# Mutating a nanobody against a DUF736 protein

The target is a DUF736 domain-containing protein from Hyphomicrobiales.

Target sequence: MATIGTFTRTDNGFTGSVKTLTLNVKSVKFVPAEGDTENGPDYRVFASNVEFGAAWKKQSDKGNTYLSVKLDDPSFAAPIYASLVEAEGEDLSLIWSRRRAANG

Starting nanobody, numbered sequentially along the chain: EVQLLESGGGEVQPGGSLRLSCAASGFTDFALAESWYRQAPGKQREWVSTIRFSGRIDYAESVKGRFTISRDNAKNTLYLQMSSLRAEDTAVYYCATEVLDFSSGPVKPYEYWGQGTLVTVKP

Structure prediction before any mutation:
């Protein structure tokens, strides 16, 4: 598991940064998406003014909430799937892992 | 495969204390939230407490001030310290762990449950 970004809440979304060995994007925003599709994203993700991702609110039956995040750009070998999760204080962490949970 | 095993249940007098443990084995590095639930005879299962990856803790109002959830990361063990026990706390207690699966494309929740440990508070 790795934290690849840190975010704070804004009035209607989130703002922060994404950093990996090859990415260093300091102005990342989650902006509420408009749309009427049931499966459309709840947020669109921008690096400055360039859209490179989308996010969906998820809530389990236990009441745990997170965002399921997809980041993609022509420079990526594959999409990055991550989760935006509440962290210490009012911060949120964008977490990622290559390791799979076993599911049979 | 993640497996959860509760222990520490038993009989106790009203006003007494017990500590429940939930030992995890398998892939637990990705536990996003860990929770205790309970189910009394003839009742629906109810949420008791959650500790999140961030360390944020929440309690059901019925146990607030009496129960304390904690985690020992070195032992991969979740605890529930129960104090000032009452007859209505009699139940089978379950631990549950929410894990996020990154490997199937979009992030999905996956839940593991223990088999439960019985707590009986004598009349």
């Amino acid at each position: 598991m790795a934290t690849i970004g840190t975010f704070t809440r804004t009035d209607n979304g989130f703002t922060g940064s994404v950093k990996t060995l090859t990415l260093n994007v300091k102005s990342v925003k989650f902006v509420p998406a408009e749309g009427d599709t049931e499966n459309g994203p709840d947020y669109r993700v921008f690096a400055s003014n360039v859209e490179f991702g989308a996010a969906w609110k998820k809530q389990s039956d236990k009441g745990n909430t997170y965002l399921s995040v997809k980041l993609d750009d022509p420079s990526f070998a594959a999409p990055i799937y991550a989760s935006l999760v509440e962290a210490e204080g009012e911060d949120l962490s964008l977490i990622w892992s290559r390791r799979r949970a076993a599911n049979g | 495969e993640v497996q959860l095993l509760e222990s520490g249940g038993g009989e106790v007098q009203p006003g007494g204390s017990l500590r429940l443990s939930c030992a995890a084995s398998g892939f637990t590095d990705f536990a996003l939230a860990e929770s205790w639930y309970r189910q009394a005879p003839g009742k629906q299962r109810e949420w008791v407490s959650t500790i999140r990856f961030s360390g944020r803790i929440d309690y059901a109002e019925s146990v607030k001030g009496r129960f304390t959830i904690s985690r020992d990361n070195a032992k991969n063990t979740l605890y529930l310290q129960m104090s000032s026990l009452r007859a209505e706390d009699t139940a089978v207690y379950y631990c549950a762990t929410e894990v996020l699966d990154f490997s199937s494309g979009p992030v999905k929740p996956y839940e593991y449950w223990g088999q439960g440990t019985l707590v009986t508070v004598k009349p």

Nothing here has been measured: every structure and every effect on binding is a model's prediction.

## The CDR2 and CDR3 contacts

Does a variant with S54T, R56L and P109E bind better or worse than the starting design? The binder's S54, in CDR2, rests against target E86 and A87, while its R56 grazes target E86 and its P109, in CDR3, grazes target Y66. Worse: predicted binding drops. The model finds no reliable pose, and the mutations' effects cannot be separated.

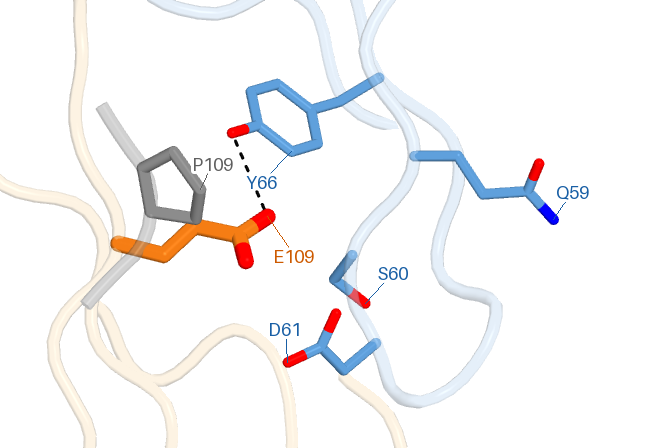
P109E near target S60, D61 and Y66, with the old side chain gray, the new one orange and target residues blue. Only one of the repeated predictions is pictured each time, with dashes for its possible hydrogen bonds; the text goes by what most predictions agree on, which may be fewer bonds.

Is binding preserved, improved or reduced by R52W, which replaces a CDR2 arginine that hydrogen-bonds to target N64? Preserved, the model predicts, though the tryptophan's placement is uncertain. Arginine may be dispensable here, but without a gain the starting design remains the current lead.

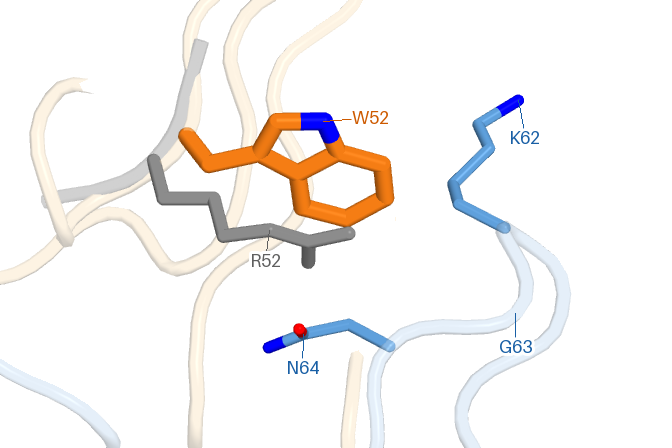
R52W beside target K62, G63 and N64.

What does F102W do to affinity? This CDR3 phenylalanine nestles against target A82, S83, I95, W96 and S97. The mutation lowers predicted affinity, and no dependable pose emerges. The larger ring may be hard to accommodate with the rest of the binder as it stands.

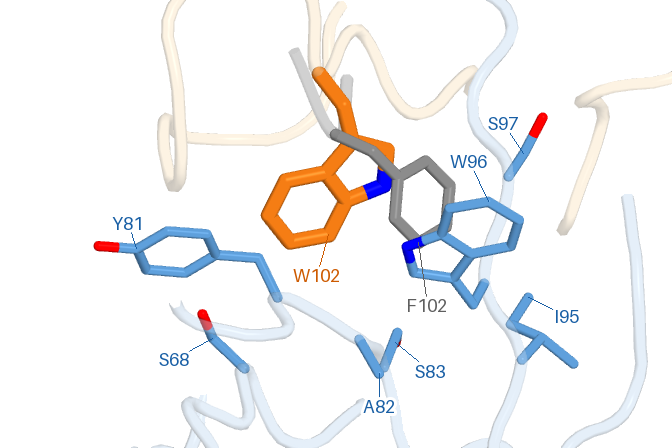
F102W laid onto the earlier design's pose, near target A82, S83, I95, W96 and S97.

## CDR1 and the neighboring loops

Would F30K, at a CDR1 residue that leans on target M1, be a gain or a loss? A predicted loss. The new contacts are unclear, but a charged lysine is probably a poorer partner than phenylalanine for a greasy methionine.

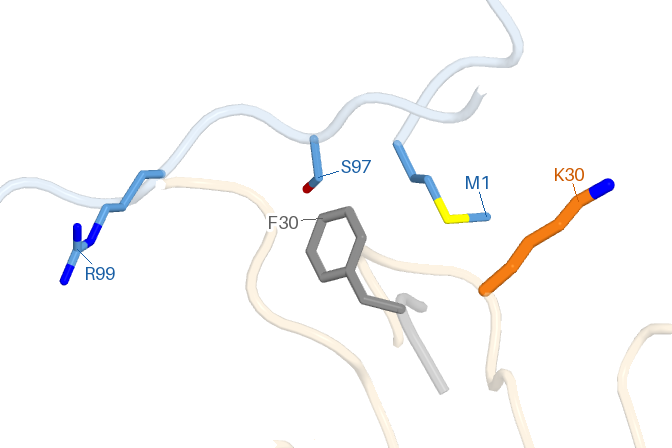
F30K with target M1, S97 and R99.

Can I order F30Y, E98S and S103D together without losing binding? Binder F30 touches target M1; in CDR3, E98 hydrogen-bonds to target S60 and N64, and S103 has no lasting contact. No, binding is expected to drop. Serine may be too short to keep the glutamate's bonds, but the pose is unresolved and any of the three could be responsible.

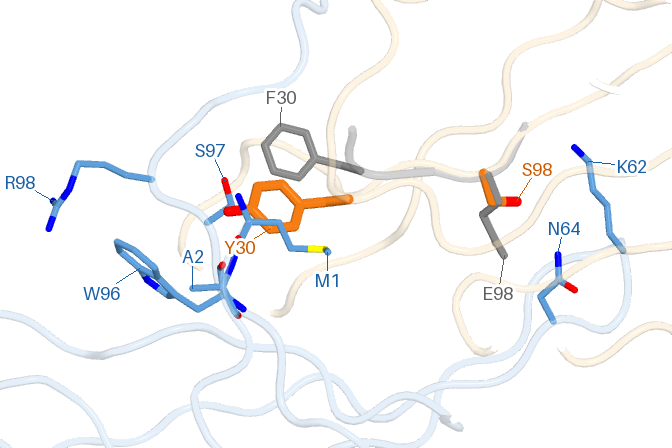
F30Y and E98S laid onto the earlier design's pose, near target M1, K62, N64 and S97.

Is a variant with G26E, F53L and G105V a better or worse binder than the current lead? G26 in CDR1 and F53 in CDR2 make no consistent contact, and G105 in CDR3 only brushes target Y81. Worse, by prediction, with no settled pose. The contacts don't explain it, though replacing glycines could restrict the shapes the loops can take.

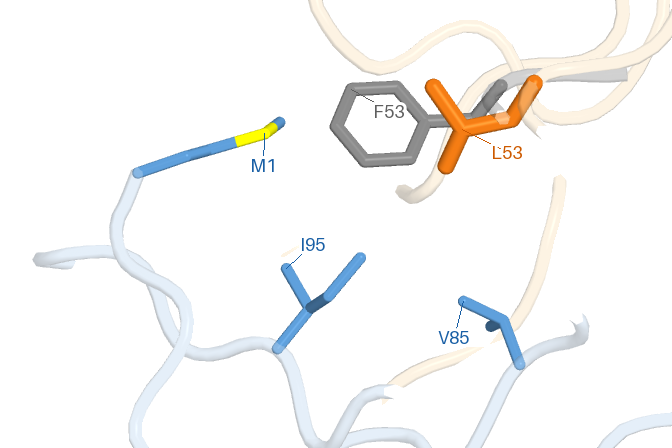
F53L near target M1, V85 and I95.

## Along the target's strands

Does S54H preserve, improve or reduce binding? The binder's serine lies against target E86 and A87. Modelled binding is reduced. There is no trustworthy pose to inspect, but a histidine ring may need more room than this spot offers.

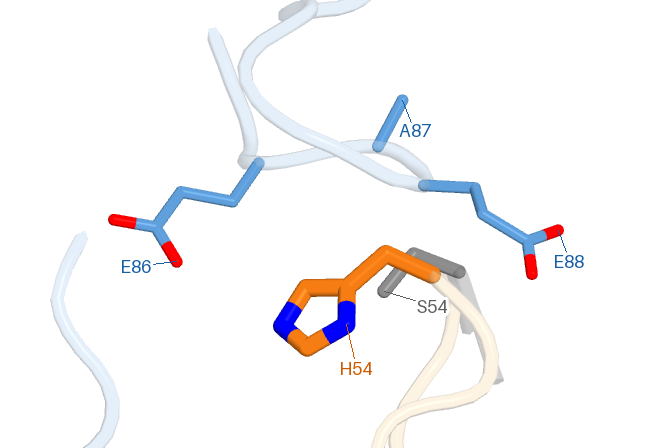
S54H beside target E86, A87 and E88.

How does affinity respond to E98Y, which replaces the binder glutamate bonded to target S60 and N64? Computed affinity falls, and the binder's position becomes uncertain. Together with the variant containing E98S, this suggests that these polar partners suit a carboxylate, a strong hydrogen-bond acceptor, at glutamate's reach.

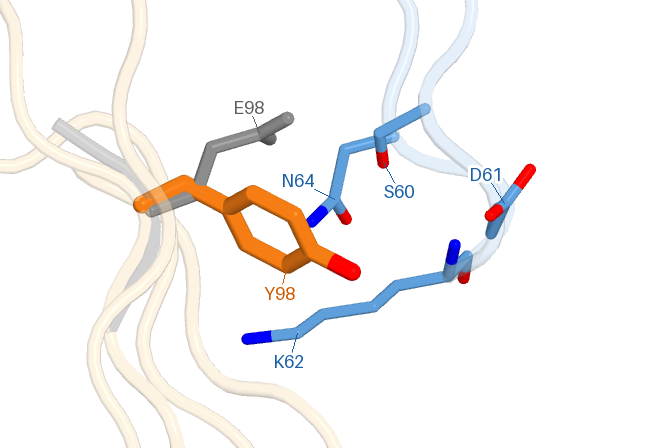
E98Y laid onto the earlier design's pose, near target S60, D61, K62 and N64.

Is V107Y a gain or a loss? This CDR3 valine touches target A82 and makes a backbone hydrogen bond to target S68. The model calls it a loss and cannot place the variant firmly. Tyrosine has the same backbone, but its bulk may push the loop out of bonding range.

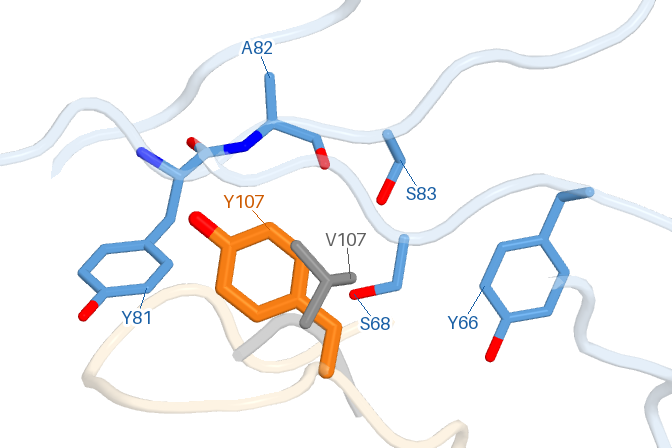
V107Y among target Y66, S68, Y81 and A82.

Is it safe to order T50N, S54Q and F102Y together? On the binder, T50 in CDR2 has no regular partner, S54 meets target E86 and A87, and F102 sits in the patch around target I95 and W96. No, binding is predicted to weaken. Crowding at position 54 would echo S54H, but with three mutations and no clear pose, that is a guess.

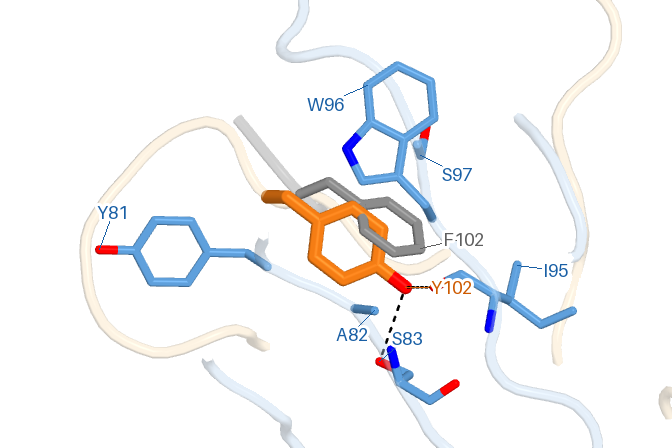
F102Y near target Y81, I95, W96 and S97.

## Around CDR1 and CDR2

Would R52Y bind better or worse than the current lead, whose arginine hydrogen-bonds to target N64? Neither: the prediction is about the same, although the pose is in doubt. As with R52W, the position seems to tolerate an aromatic ring without benefiting from it.

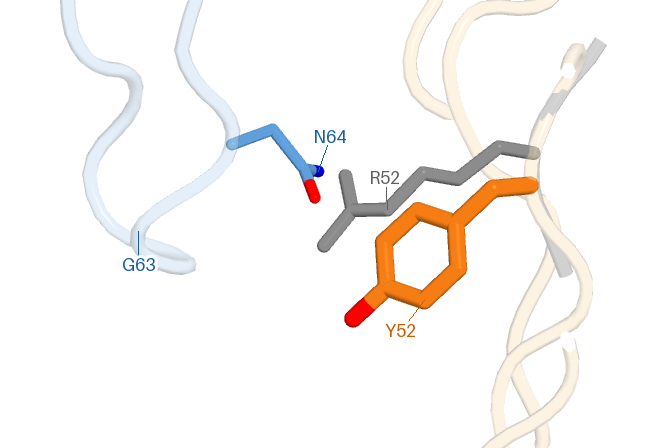
R52Y beside target G63 and N64.

Is binding preserved, improved or reduced by D29W, at a CDR1 aspartate with no stable contact? Predicted binding is preserved, and the mutation is not kept. The tryptophan just skims target M1. Binder E98 gains hydrogen bonds to the backbone of target D61 and K62, but also comes near D61's negative charge. Meanwhile, framework Y37 loses target K62, and binder V107 loses target S68 and A82. These shifts may cancel out.

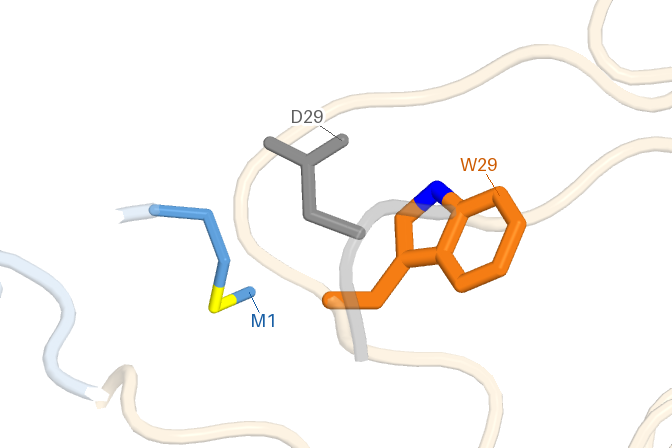
D29W near target M1, with the old binder laid onto the new pose.

What does S54T alone do to affinity, where the binder meets target E86 and A87? It lowers the predicted affinity and leaves the pose undetermined. Threonine keeps the hydroxyl and adds only a methyl group, so even a little branching seems unwelcome. It may have contributed to the first variant's drop.

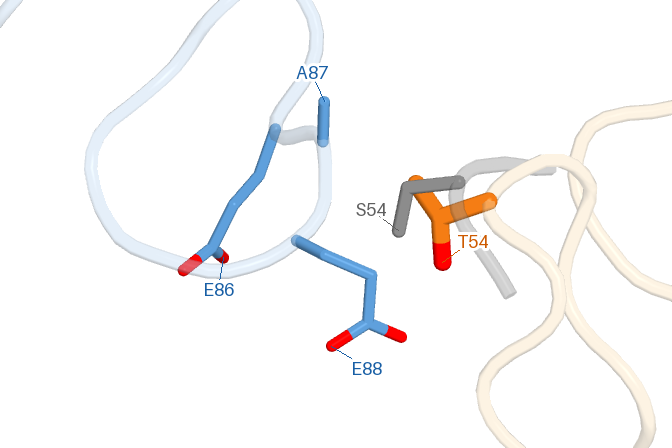
S54T next to target E86, A87 and E88.

## The CDR2 and CDR3 flanks

Would F53M, S104F and P106R add up to a gain or a loss? Binder F53 and S104 lack persistent contacts, and P106 lightly touches target S68 and Y81. A computed loss, without a convincing pose. Such faint contacts offer little explanation, though proline may help hold CDR3 in shape.

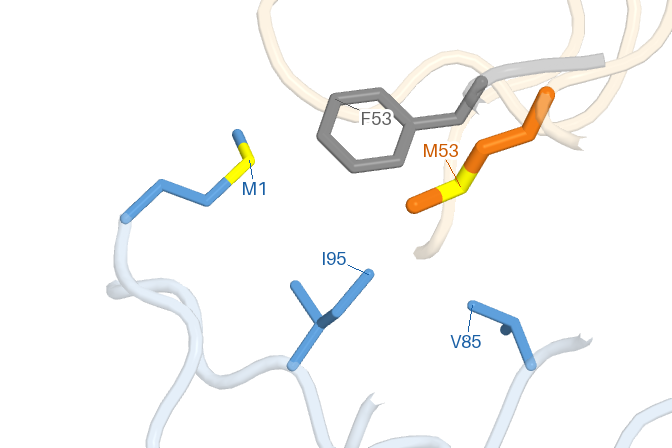
F53M near target M1, V85 and I95.

Can I order R56K without worrying about binding? The CDR2 arginine only just reaches target E86. Yes, binding is predicted to improve, and this variant becomes the current lead. K56 forms a salt bridge with target E86. Both side chains are positive, so the advantage probably comes from geometry, with lysine placing its charge better against the carboxylate.

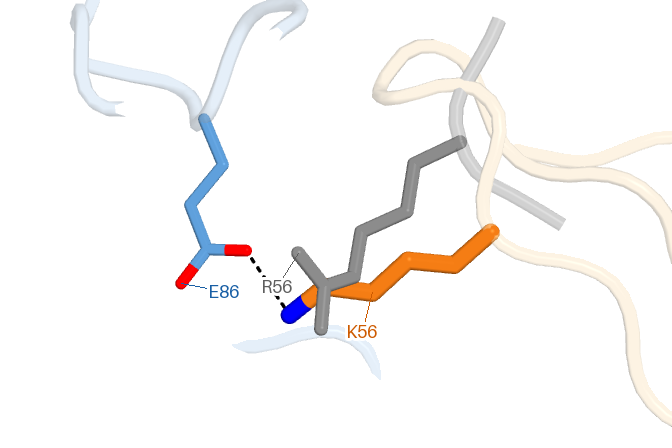
R56K beside target E86.

Does adding D58E, F102W and P109L make the current lead bind better or worse? Its D58, in CDR2, has no firm contact, F102 lies against target A82, S83, I95, W96 and S97, and P109 now rests on target S60. Far better, the model predicts, and all three mutations are kept.

E58 still finds no steady partner. W102 keeps target I95, W96 and S97 but trades A82 and S83 for Y81, pressing against it and hydrogen-bonding to its backbone. Tryptophan's ring has an NH donor that phenylalanine lacks. L109 touches target S60 and Y66 and makes a backbone hydrogen bond to Y66, plausibly because replacing proline frees a backbone NH. Elsewhere, binder L32 loses contact with target N64.

F102W alone lowers predicted binding in the starting design, so context seems to matter. Perhaps L109 lets CDR3 settle in a way that fits the larger ring, but no variant isolates the source of the gain.

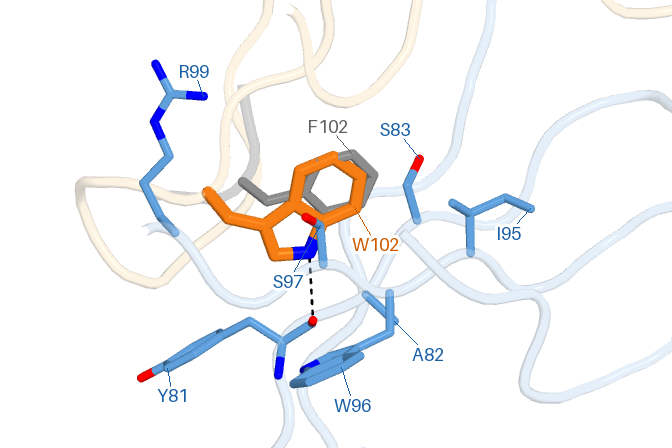
F102W among target Y81, A82, S83, I95, W96 and S97.

## The whole interface

The best design carries R56K, D58E, F102W and P109L. It is predicted to bind far better than the start, with moderate confidence in the modelled interface.

Final sequence: EVQLLESGGGEVQPGGSLRLSCAASGFTDFALAESWYRQAPGKQREWVSTIRFSGKIEYAESVKGRFTISRDNAKNTLYLQMSSLRAEDTAVYYCATEVLDWSSGPVKLYEYWGQGTLVTVKP

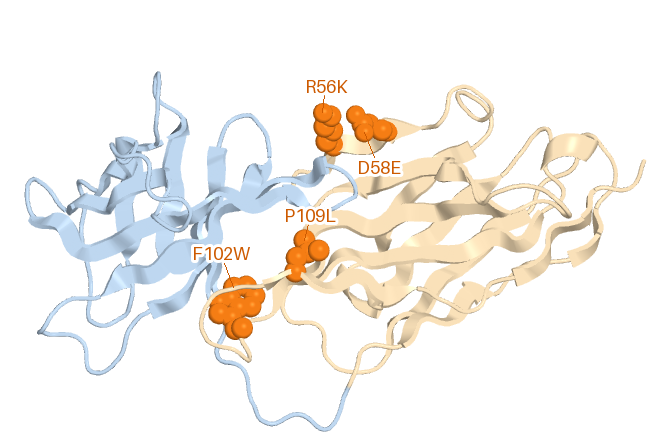
The whole final complex, with the target pale blue, the binder pale orange and side chains that differ from the start as orange spheres.

The predictions favor an interface carried largely by CDR3. It wants an aromatic at 102 against target I95, W96 and S97, with tryptophan favored only alongside the other final mutations. Aliphatic L100 and L109 cover target Y66, while compact V107 and L109 make backbone hydrogen bonds to target S68 and Y66, respectively. Glutamates serve the polar patch: E98 bonds to target S60 and N64, and E111 pairs with target K62.

In the other loops, the predictions favor a hydrophobic F30 against target M1, V85 and I95, a small serine at 54, and lysine at 56 for target E86. Binder L32 and F53 add nonpolar contact around target V85, and position 52 appears to accept either arginine or a large aromatic.

They disfavor lysine at 30, extra bulk at 54, and tyrosine at 98 or 107. They also argue against discarding a mutation such as F102W after seeing it in only one background.